# Designing a minibinder against a TPR_REGION domain-containing protein from Ecdysozoa

Target sequence: MEERHGRRTKSVDALKKCEHNADVLLAVAKLFWTERKIRKAREWFQRTVKIDPDFGDAWAFFYKFELLHGSQEEQDLVKKKCLQAEPRHGELWQQVSKDVENWRKRTDEILIELAEKLEIPR

Starting binder: NSSAKAEKRKRIRRLLKQLLELMDKYREAIEAAKNGDEDAAEEIEELKREMINLIKMLFEIISDGDDDEDDDEMEDEFEEFIIMIFGPQ

Modelled complex:
């Protein structure tokens, strides 16, 4: 029973990861950011987190982006919406959220730590 | 310059065709995952990486050059294409 459930769960998880292609949308946002097209980069970051609010890496890049280019209001809004979404997925997000040193860190603490570590896209 | 723009459009069309071919393989890999293929998840992730690489190449070609109105139109078409393929259905 555990094995049958585990296999079915893996297949469903794979399909969920691919359903909206949020990784691709995030890559597009970063491309516009690299070209210094701030308005378009913001639109693509917004689209990415709207389509997949569970994608922590997208929230972290978006927050870093607004820390560098956005007003205080835009920075606060991204942070607030990330806290409401409580993302759980993303390789970079999980490296921070599942690190023993980060035990019991809240979503905002994870977001701030990850955004600080991220590098601007090249 | 007119010849350079014609060559640029030809390269873009070739990459768009390749991207559509990868999307066909991606849909097949999704179907395989639905049918219980245990290797499908890894193939799906590899195909995503390949599509992202093609998208980067497309963007570099579109962004290479002056900011004239033709480049802005190509950029808008690029965005619409990405939304059509990867956006919400």
């Amino acid at each position: 029973m555990e094995e049958r459930h585990g296999r079915r769960t893996k297949s469903v998880d794979a399909l969920k990861k691919c359903e909206h292609n949020a990784d691709v949308l995030l890559a597009v946002a970063k491309l516009f950011w690299t070209e210094r097209k701030i308005r378009k980069a913001r639109e693509w970051f917004q689209r990415t987190v709207k389509i997949d609010p569970d994608f922590g890496d997208a929230w972290a890049f978006f927050y870093k982006f607004e820390l560098l280019h956005g007003s205080q209001e835009e920075q606060d809004l991204v942070k607030k919406k990330c806290l409401q979404a409580e993302p759980r997925h993303g390789e970079l997000w999980q490296q921070v959220s599942k690190d023993v040193e980060n035990w019991r860190k809240r979503t905002d603490e994870i977001l701030i730590e990850l955004a600080e570590k991220l590098e601007i896209p090249r | 310059n007119s010849s350079a723009k014609a060559e640029k459009r030809k390269r873009i069309r070739r990459l768009l065709k390749q991207l559509l071919e990868l999307m066909d393989k991606y849909r097949e890999a999704i179907e395989a995952a639905k049918n219980g293929d245990e290797d499908a998840a890894e193939e799906i992730e590899e195909l995503k990486r390949e599509m992202i690489n093609l998208i980067k190449m497309l963007f570099e070609i579109i962004s290479d050059g002056d900011d004239d109105e033709d480049d802005d139109e190509m950029e808008d078409e690029f965005e619409e294409f990405i939304i059509m393929i990867f956006g919400p259905q």

All structures and binding effects here are predicted by computation, not measured in a laboratory.

## Step 1: F78V

Problem: Binder F78, in helix 3, packs against target F32. Is F78V predicted to bind better than, worse than or the same as the starting design, our first reference?

Solution: About the same, so the reference stays. Valine makes no steady contact with the target, suggesting that this ring is dispensable.

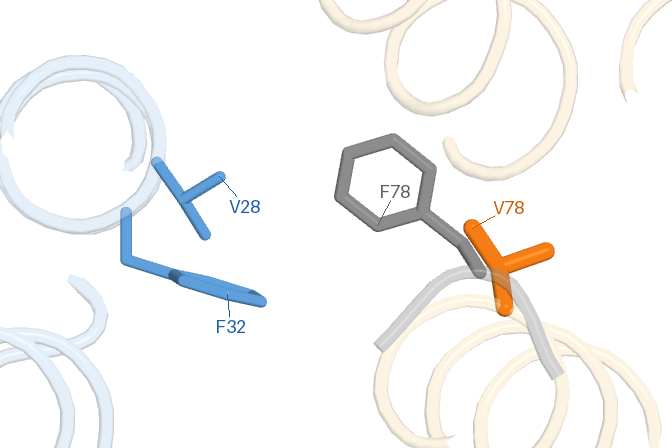
F78V near target V28 and F32, with the old side chain gray, the new one orange and target residues blue. Throughout, dashed lines are the polar contacts of just the one model drawn; the description keeps to bonds found in a majority of the models.

## Step 2: I82K

Problem: Binder I82, in helix 3, rests on target V28 and W44. Does I82K lose predicted affinity?

Solution: Yes, a great deal, and it is discarded. The binder finds no reliable placement, probably because burying a charge against these nonpolar residues is costly.

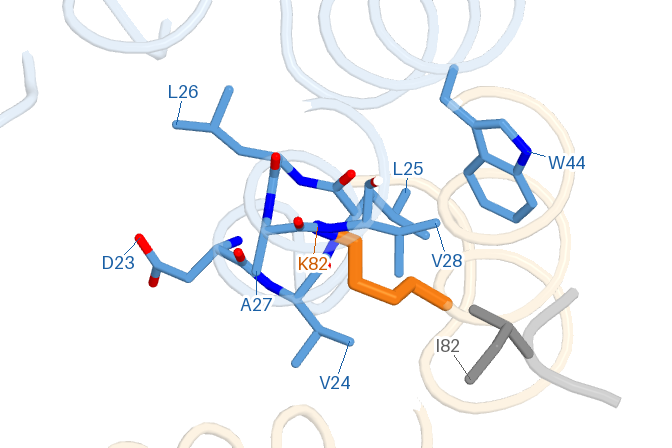
I82K overlaid on the earlier pose, with target residues including V24, V28 and W44.

## Step 3: I82L

Problem: If I82L replaces that same isoleucine on target V28 and W44, is the modelled binder stronger or weaker?

Solution: Stronger, and I82L becomes the reference. Leucine keeps both contacts while the binder shifts, bringing its Y26 and I30 against target H20. Branching farther from the backbone may suit this hydrophobic patch better.

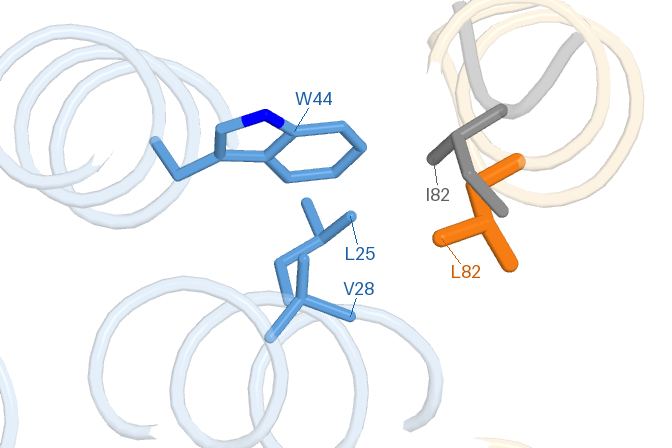
I82L beside target L25, V28 and W44.

## Step 4: L82A

Problem: Binder L82 now covers target V28 and W44. What does L82A do to predicted binding?

Solution: It impairs binding severely and is dropped. No dependable pose emerges; a methyl group is presumably too small to fill the space.

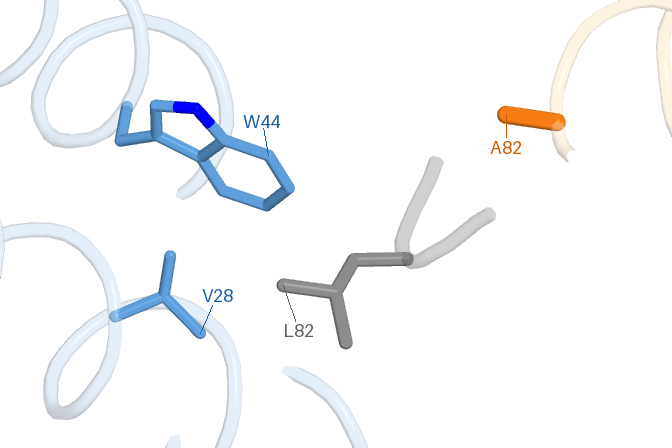
L82A overlaid on the earlier pose, near target V28 and W44.

## Step 5: Y26N

Problem: Binder Y26, in helix 1, packs on target H20 and hydrogen-bonds to N21 and the backbone of both residues. How does Y26N affect modelled recognition?

Solution: Recognition looks essentially the same, and the reference stands. Asparagine keeps only a hydrogen bond to N21, so the ring appears unnecessary at this target loop.

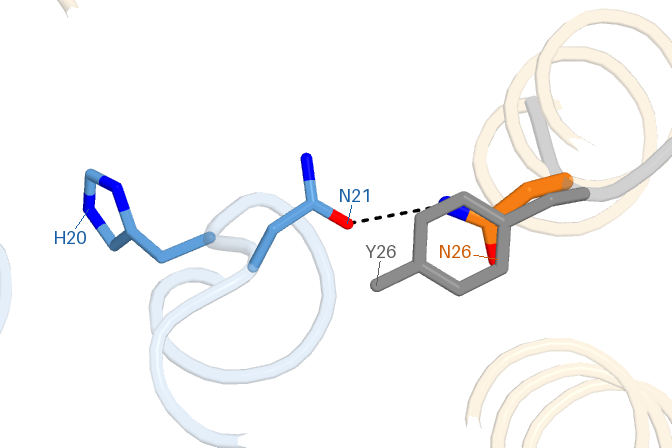
Y26N beside target H20 and N21.

## Step 6: K48R

Problem: Binder K48, in helix 2, lies against target D23 and forms a salt bridge with it. Is K48R predicted to be better, worse or the same?

Solution: About the same, so lysine stays. Arginine preserves the bridge and hydrogen-bonds to the target's K17 backbone. The binder shifts, and its gains and losses seem to balance.

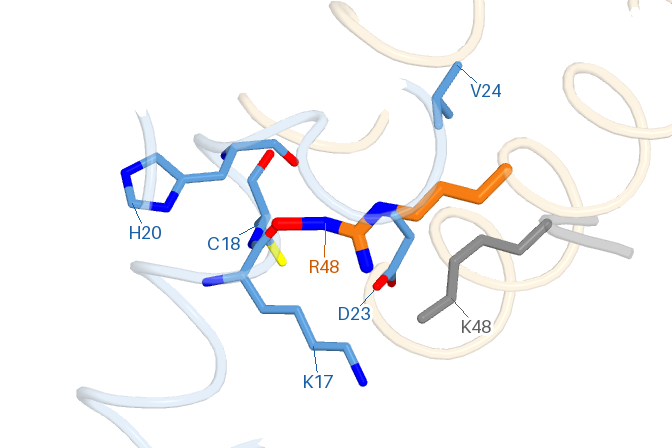
K48R among target K17, C18, H20, D23 and V24.

## Step 7: Y26P

Problem: Binder Y26 still engages target H20 and N21. Does Y26P lose predicted affinity?

Solution: Yes, heavily, and it is rejected. Proline has no lasting target contact, and binder I30 leaves target H20 for C18. Since asparagine is tolerated, the likely cause is proline distorting helix 1, as it lacks a backbone amide hydrogen.

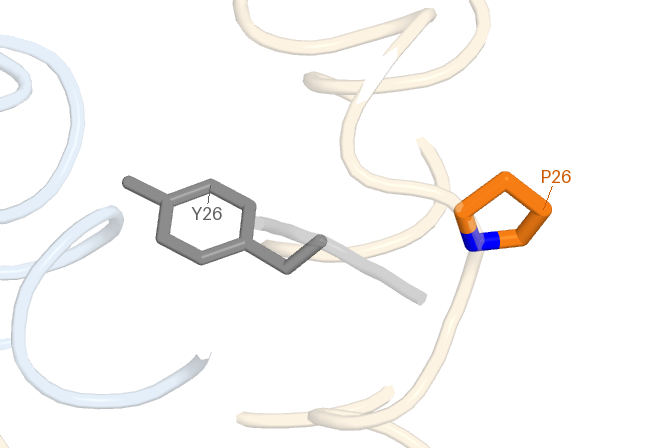
Y26P with the old binder overlaid on the new pose and no target residue close enough to draw.

## Step 8: Y26R

Problem: If Y26R replaces the binder tyrosine facing target H20 and N21, would you expect a stronger or weaker binder?

Solution: Weaker in the prediction, so tyrosine remains. Arginine bonds to the H20 backbone and bridges to target D23, but the binder moves, losing contacts with target V24, E35 and K37. In this reference, the movement may cost more than the bridge earns.

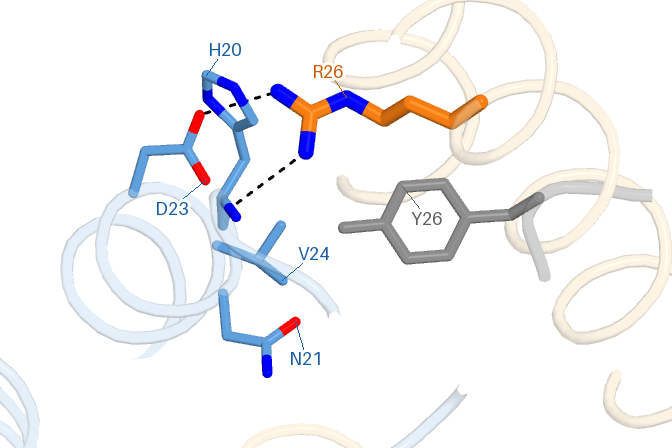
Y26R near target H20, N21, D23 and V24.

## Step 9: K48Y

Problem: Binder K48 pairs with the charge of target D23. What does K48Y do to computed binding?

Solution: It impairs binding greatly and is not kept. Tyrosine packs on target D23 and V24 and bonds to the D23 backbone, but the salt bridge disappears and the pose changes. The bulky, rigid ring may push the binder out of position.

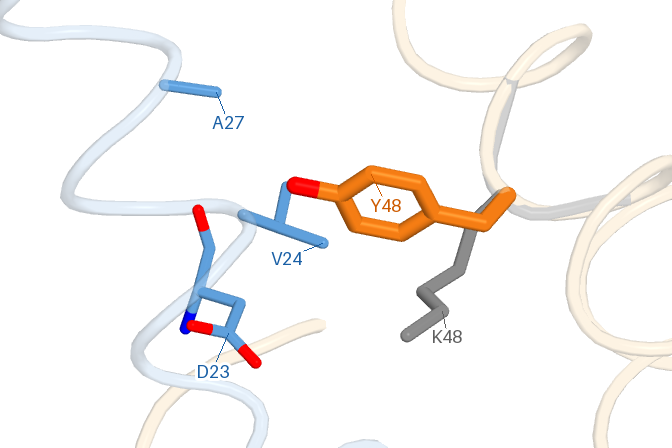
K48Y near target D23, V24 and A27, with the old binder overlaid on the new pose.

## Step 10: L82V

Problem: Binder L82 spans target V28 and W44. How does L82V affect predicted recognition?

Solution: Recognition suffers badly, so leucine stays. Valine touches only W44, and the binder shifts away from target H20. Like alanine, it seems too short for this patch.

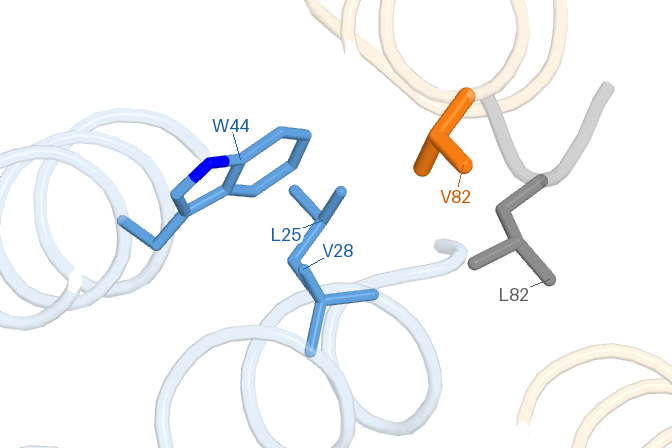
L82V beside target L25, V28 and W44.

## Step 11: E75F

Problem: Binder E75, in helix 3, packs on target F32 and K37 and forms a salt bridge with K37, but lies near the like-charged target E35. Is E75F predicted to be better, worse or the same?

Solution: Better, and I82L/E75F becomes the reference. Phenylalanine packs on all three residues, while binder Y26 returns to the target's C18 backbone. Added nonpolar contact and relief of repulsion probably outweigh the lost bridge.

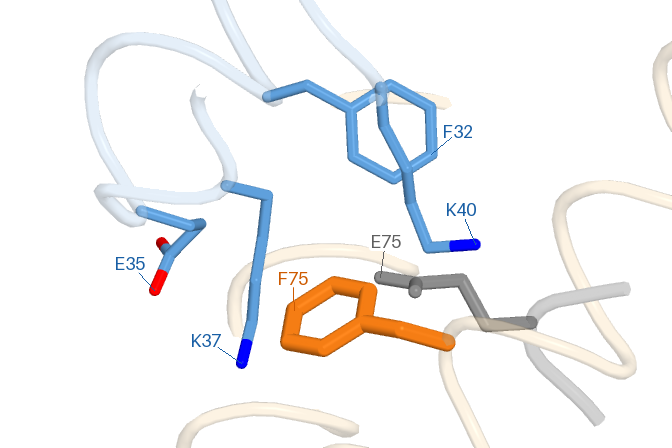
E75F among target F32, E35, K37 and K40.

## Step 12: E45Q

Problem: Binder E45, in helix 2, sits close to another negative charge, target D23. Does E45Q lose predicted affinity?

Solution: No, affinity is about preserved, and the reference is unchanged. Glutamine only grazes D23, and the repulsion it removes is apparently minor.

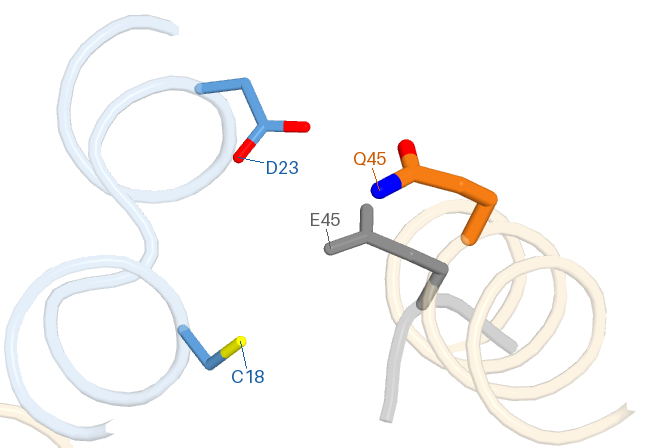
E45Q near target C18 and D23.

## Step 13: I83K

Problem: Binder I83, in helix 3, leans on target W44 and R47. Would I83K give a stronger or weaker modelled binder?

Solution: Neither; it is comparable, and isoleucine stays. Lysine keeps both contacts and bridges to target E43, a gain perhaps offset by its nearness to the positive R47.

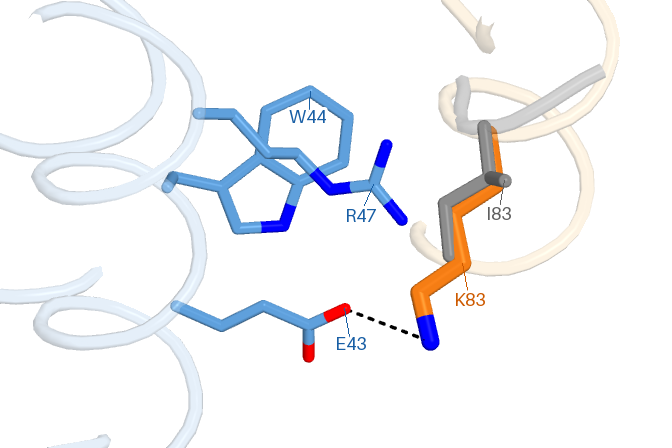
I83K beside target E43, W44 and R47.

## Step 14: D72K

Problem: Binder D72, in helix 3, forms a salt bridge with target K37. What does D72K do to predicted binding?

Solution: It impairs binding and is set aside. Lysine holds no steady target contact, plausibly because the charge reversal turns attraction to K37 into repulsion.

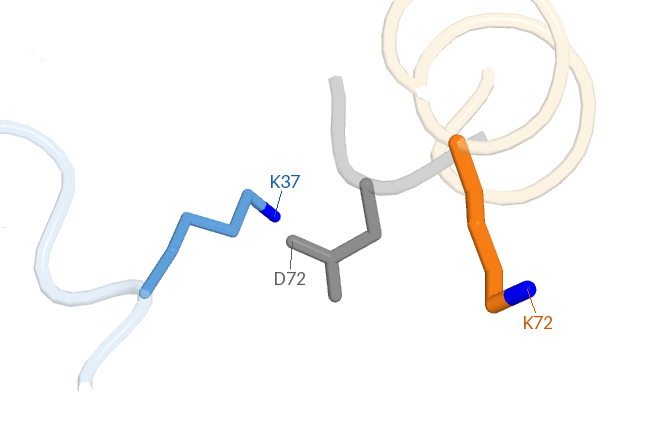
D72K near target K37.

## Step 15: L82K

Problem: In the I82L/E75F reference, binder L82 still sits on target V28 and W44. How does L82K affect computed recognition?

Solution: Recognition suffers sharply, and leucine is retained. As in step 2, the binder has no convincing placement; F75 apparently cannot compensate for a charge in this hydrophobic patch.

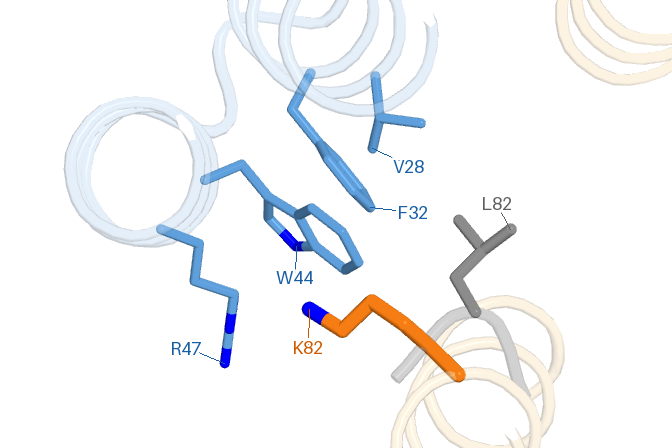
L82K overlaid on the earlier pose, near target V28, F32, W44 and R47.

## Step 16: F59M

Problem: Binder F59, in helix 2, packs against target L31, F32 and E35. Is F59M predicted to be better, worse or the same?

Solution: About the same, so the reference holds. Methionine reaches all three, suggesting that a large nonpolar side chain suffices without being aromatic.

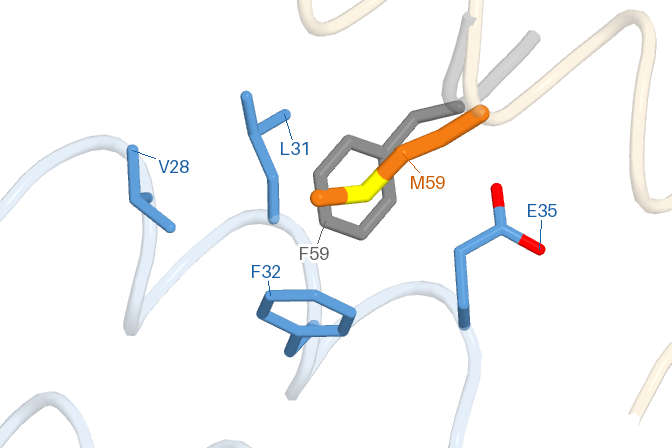
F59M beside target V28, L31, F32 and E35.

## Step 17: I30V

Problem: Binder I30, in helix 1, touches target C18 and E19. Does I30V lose predicted affinity?

Solution: No, affinity is roughly preserved, and the mutation is not carried forward. Valine keeps only E19, so the C18 contact seems to contribute little.

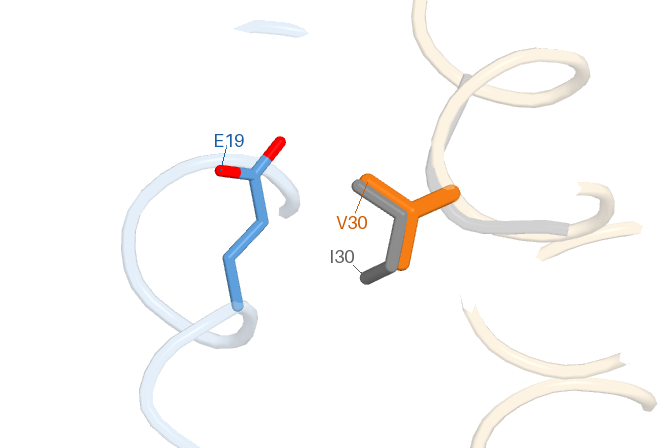
I30V near target E19, with the old binder overlaid on the new pose.

## Step 18: Y26R

Problem: Binder Y26 now bonds to the target's C18 backbone and packs on N21. Would Y26R make this reference a stronger or weaker predicted binder?

Solution: Neither; it is comparable, and tyrosine stays. Arginine keeps the C18 bond and adds one to N21. Unlike in step 8, the pose holds, so this mutation's effect seems to depend on the surrounding design.

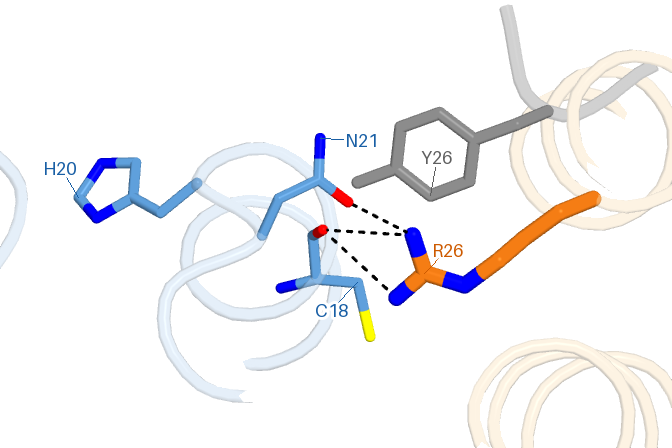
Y26R near target C18, H20 and N21.

## Step 19: K48I

Problem: Binder K48 now bridges to target D23, bonds to the K17 backbone and packs on V24. What does K48I do to modelled binding?

Solution: It leaves binding about unchanged, and the reference stays. Isoleucine only brushes D23 and V24, while binder E45 no longer sits near D23. The bridge appears dispensable here, which points to bulk as tyrosine's problem in step 9, although the references differ.

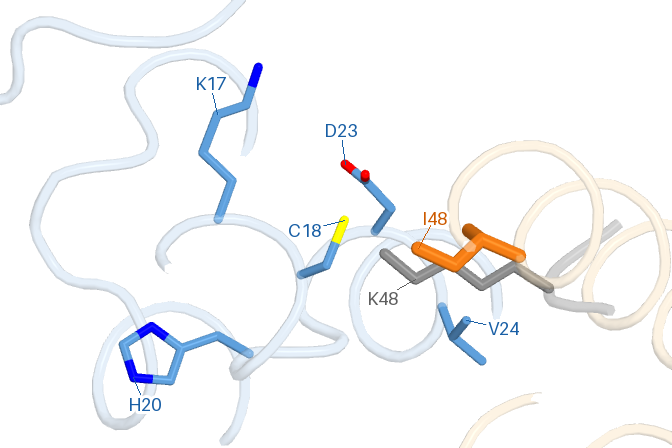
K48I among target K17, C18, H20, D23 and V24.

## What this target wants

The best design is I82L/E75F, predicted to bind far better than the start, with a confidently modelled interface.

Final binder: NSSAKAEKRKRIRRLLKQLLELMDKYREAIEAAKNGDEDAAEEIEELKREMINLIKMLFEIISDGDDDEDDDEMFDEFEEFLIMIFGPQ

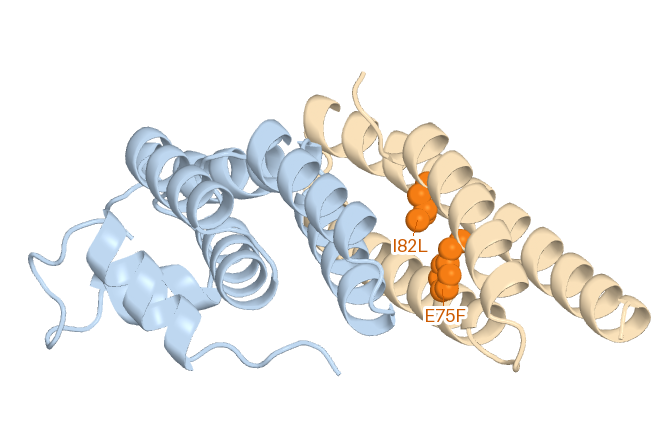
The final complex, with the target pale blue, the binder pale orange and the side chains that differ from the start as orange spheres.

The predictions favor a binder whose helix 3 covers the target's hydrophobic surface. Binder position 82, on target V28 and W44, is the most demanding of those tried: leucine does best, ahead of isoleucine. At binder position 75, phenylalanine against target F32, E35 and K37 beats glutamate. Beside them, binder position 59 accepts phenylalanine or methionine, and position 72 favors aspartate opposite target K37. Binder I52, I55, D76, E79 and F86 also line the interface but are untested.

Elsewhere the binder has more freedom. Y26N, I30V, E45Q, K48R, K48I, F78V and I83K are each predicted to be about neutral where tried, while Y26R is tolerated only in the reference containing F75. The predictions argue against lysine or a short side chain at 82, lysine at 72, tyrosine at 48 and proline at 26.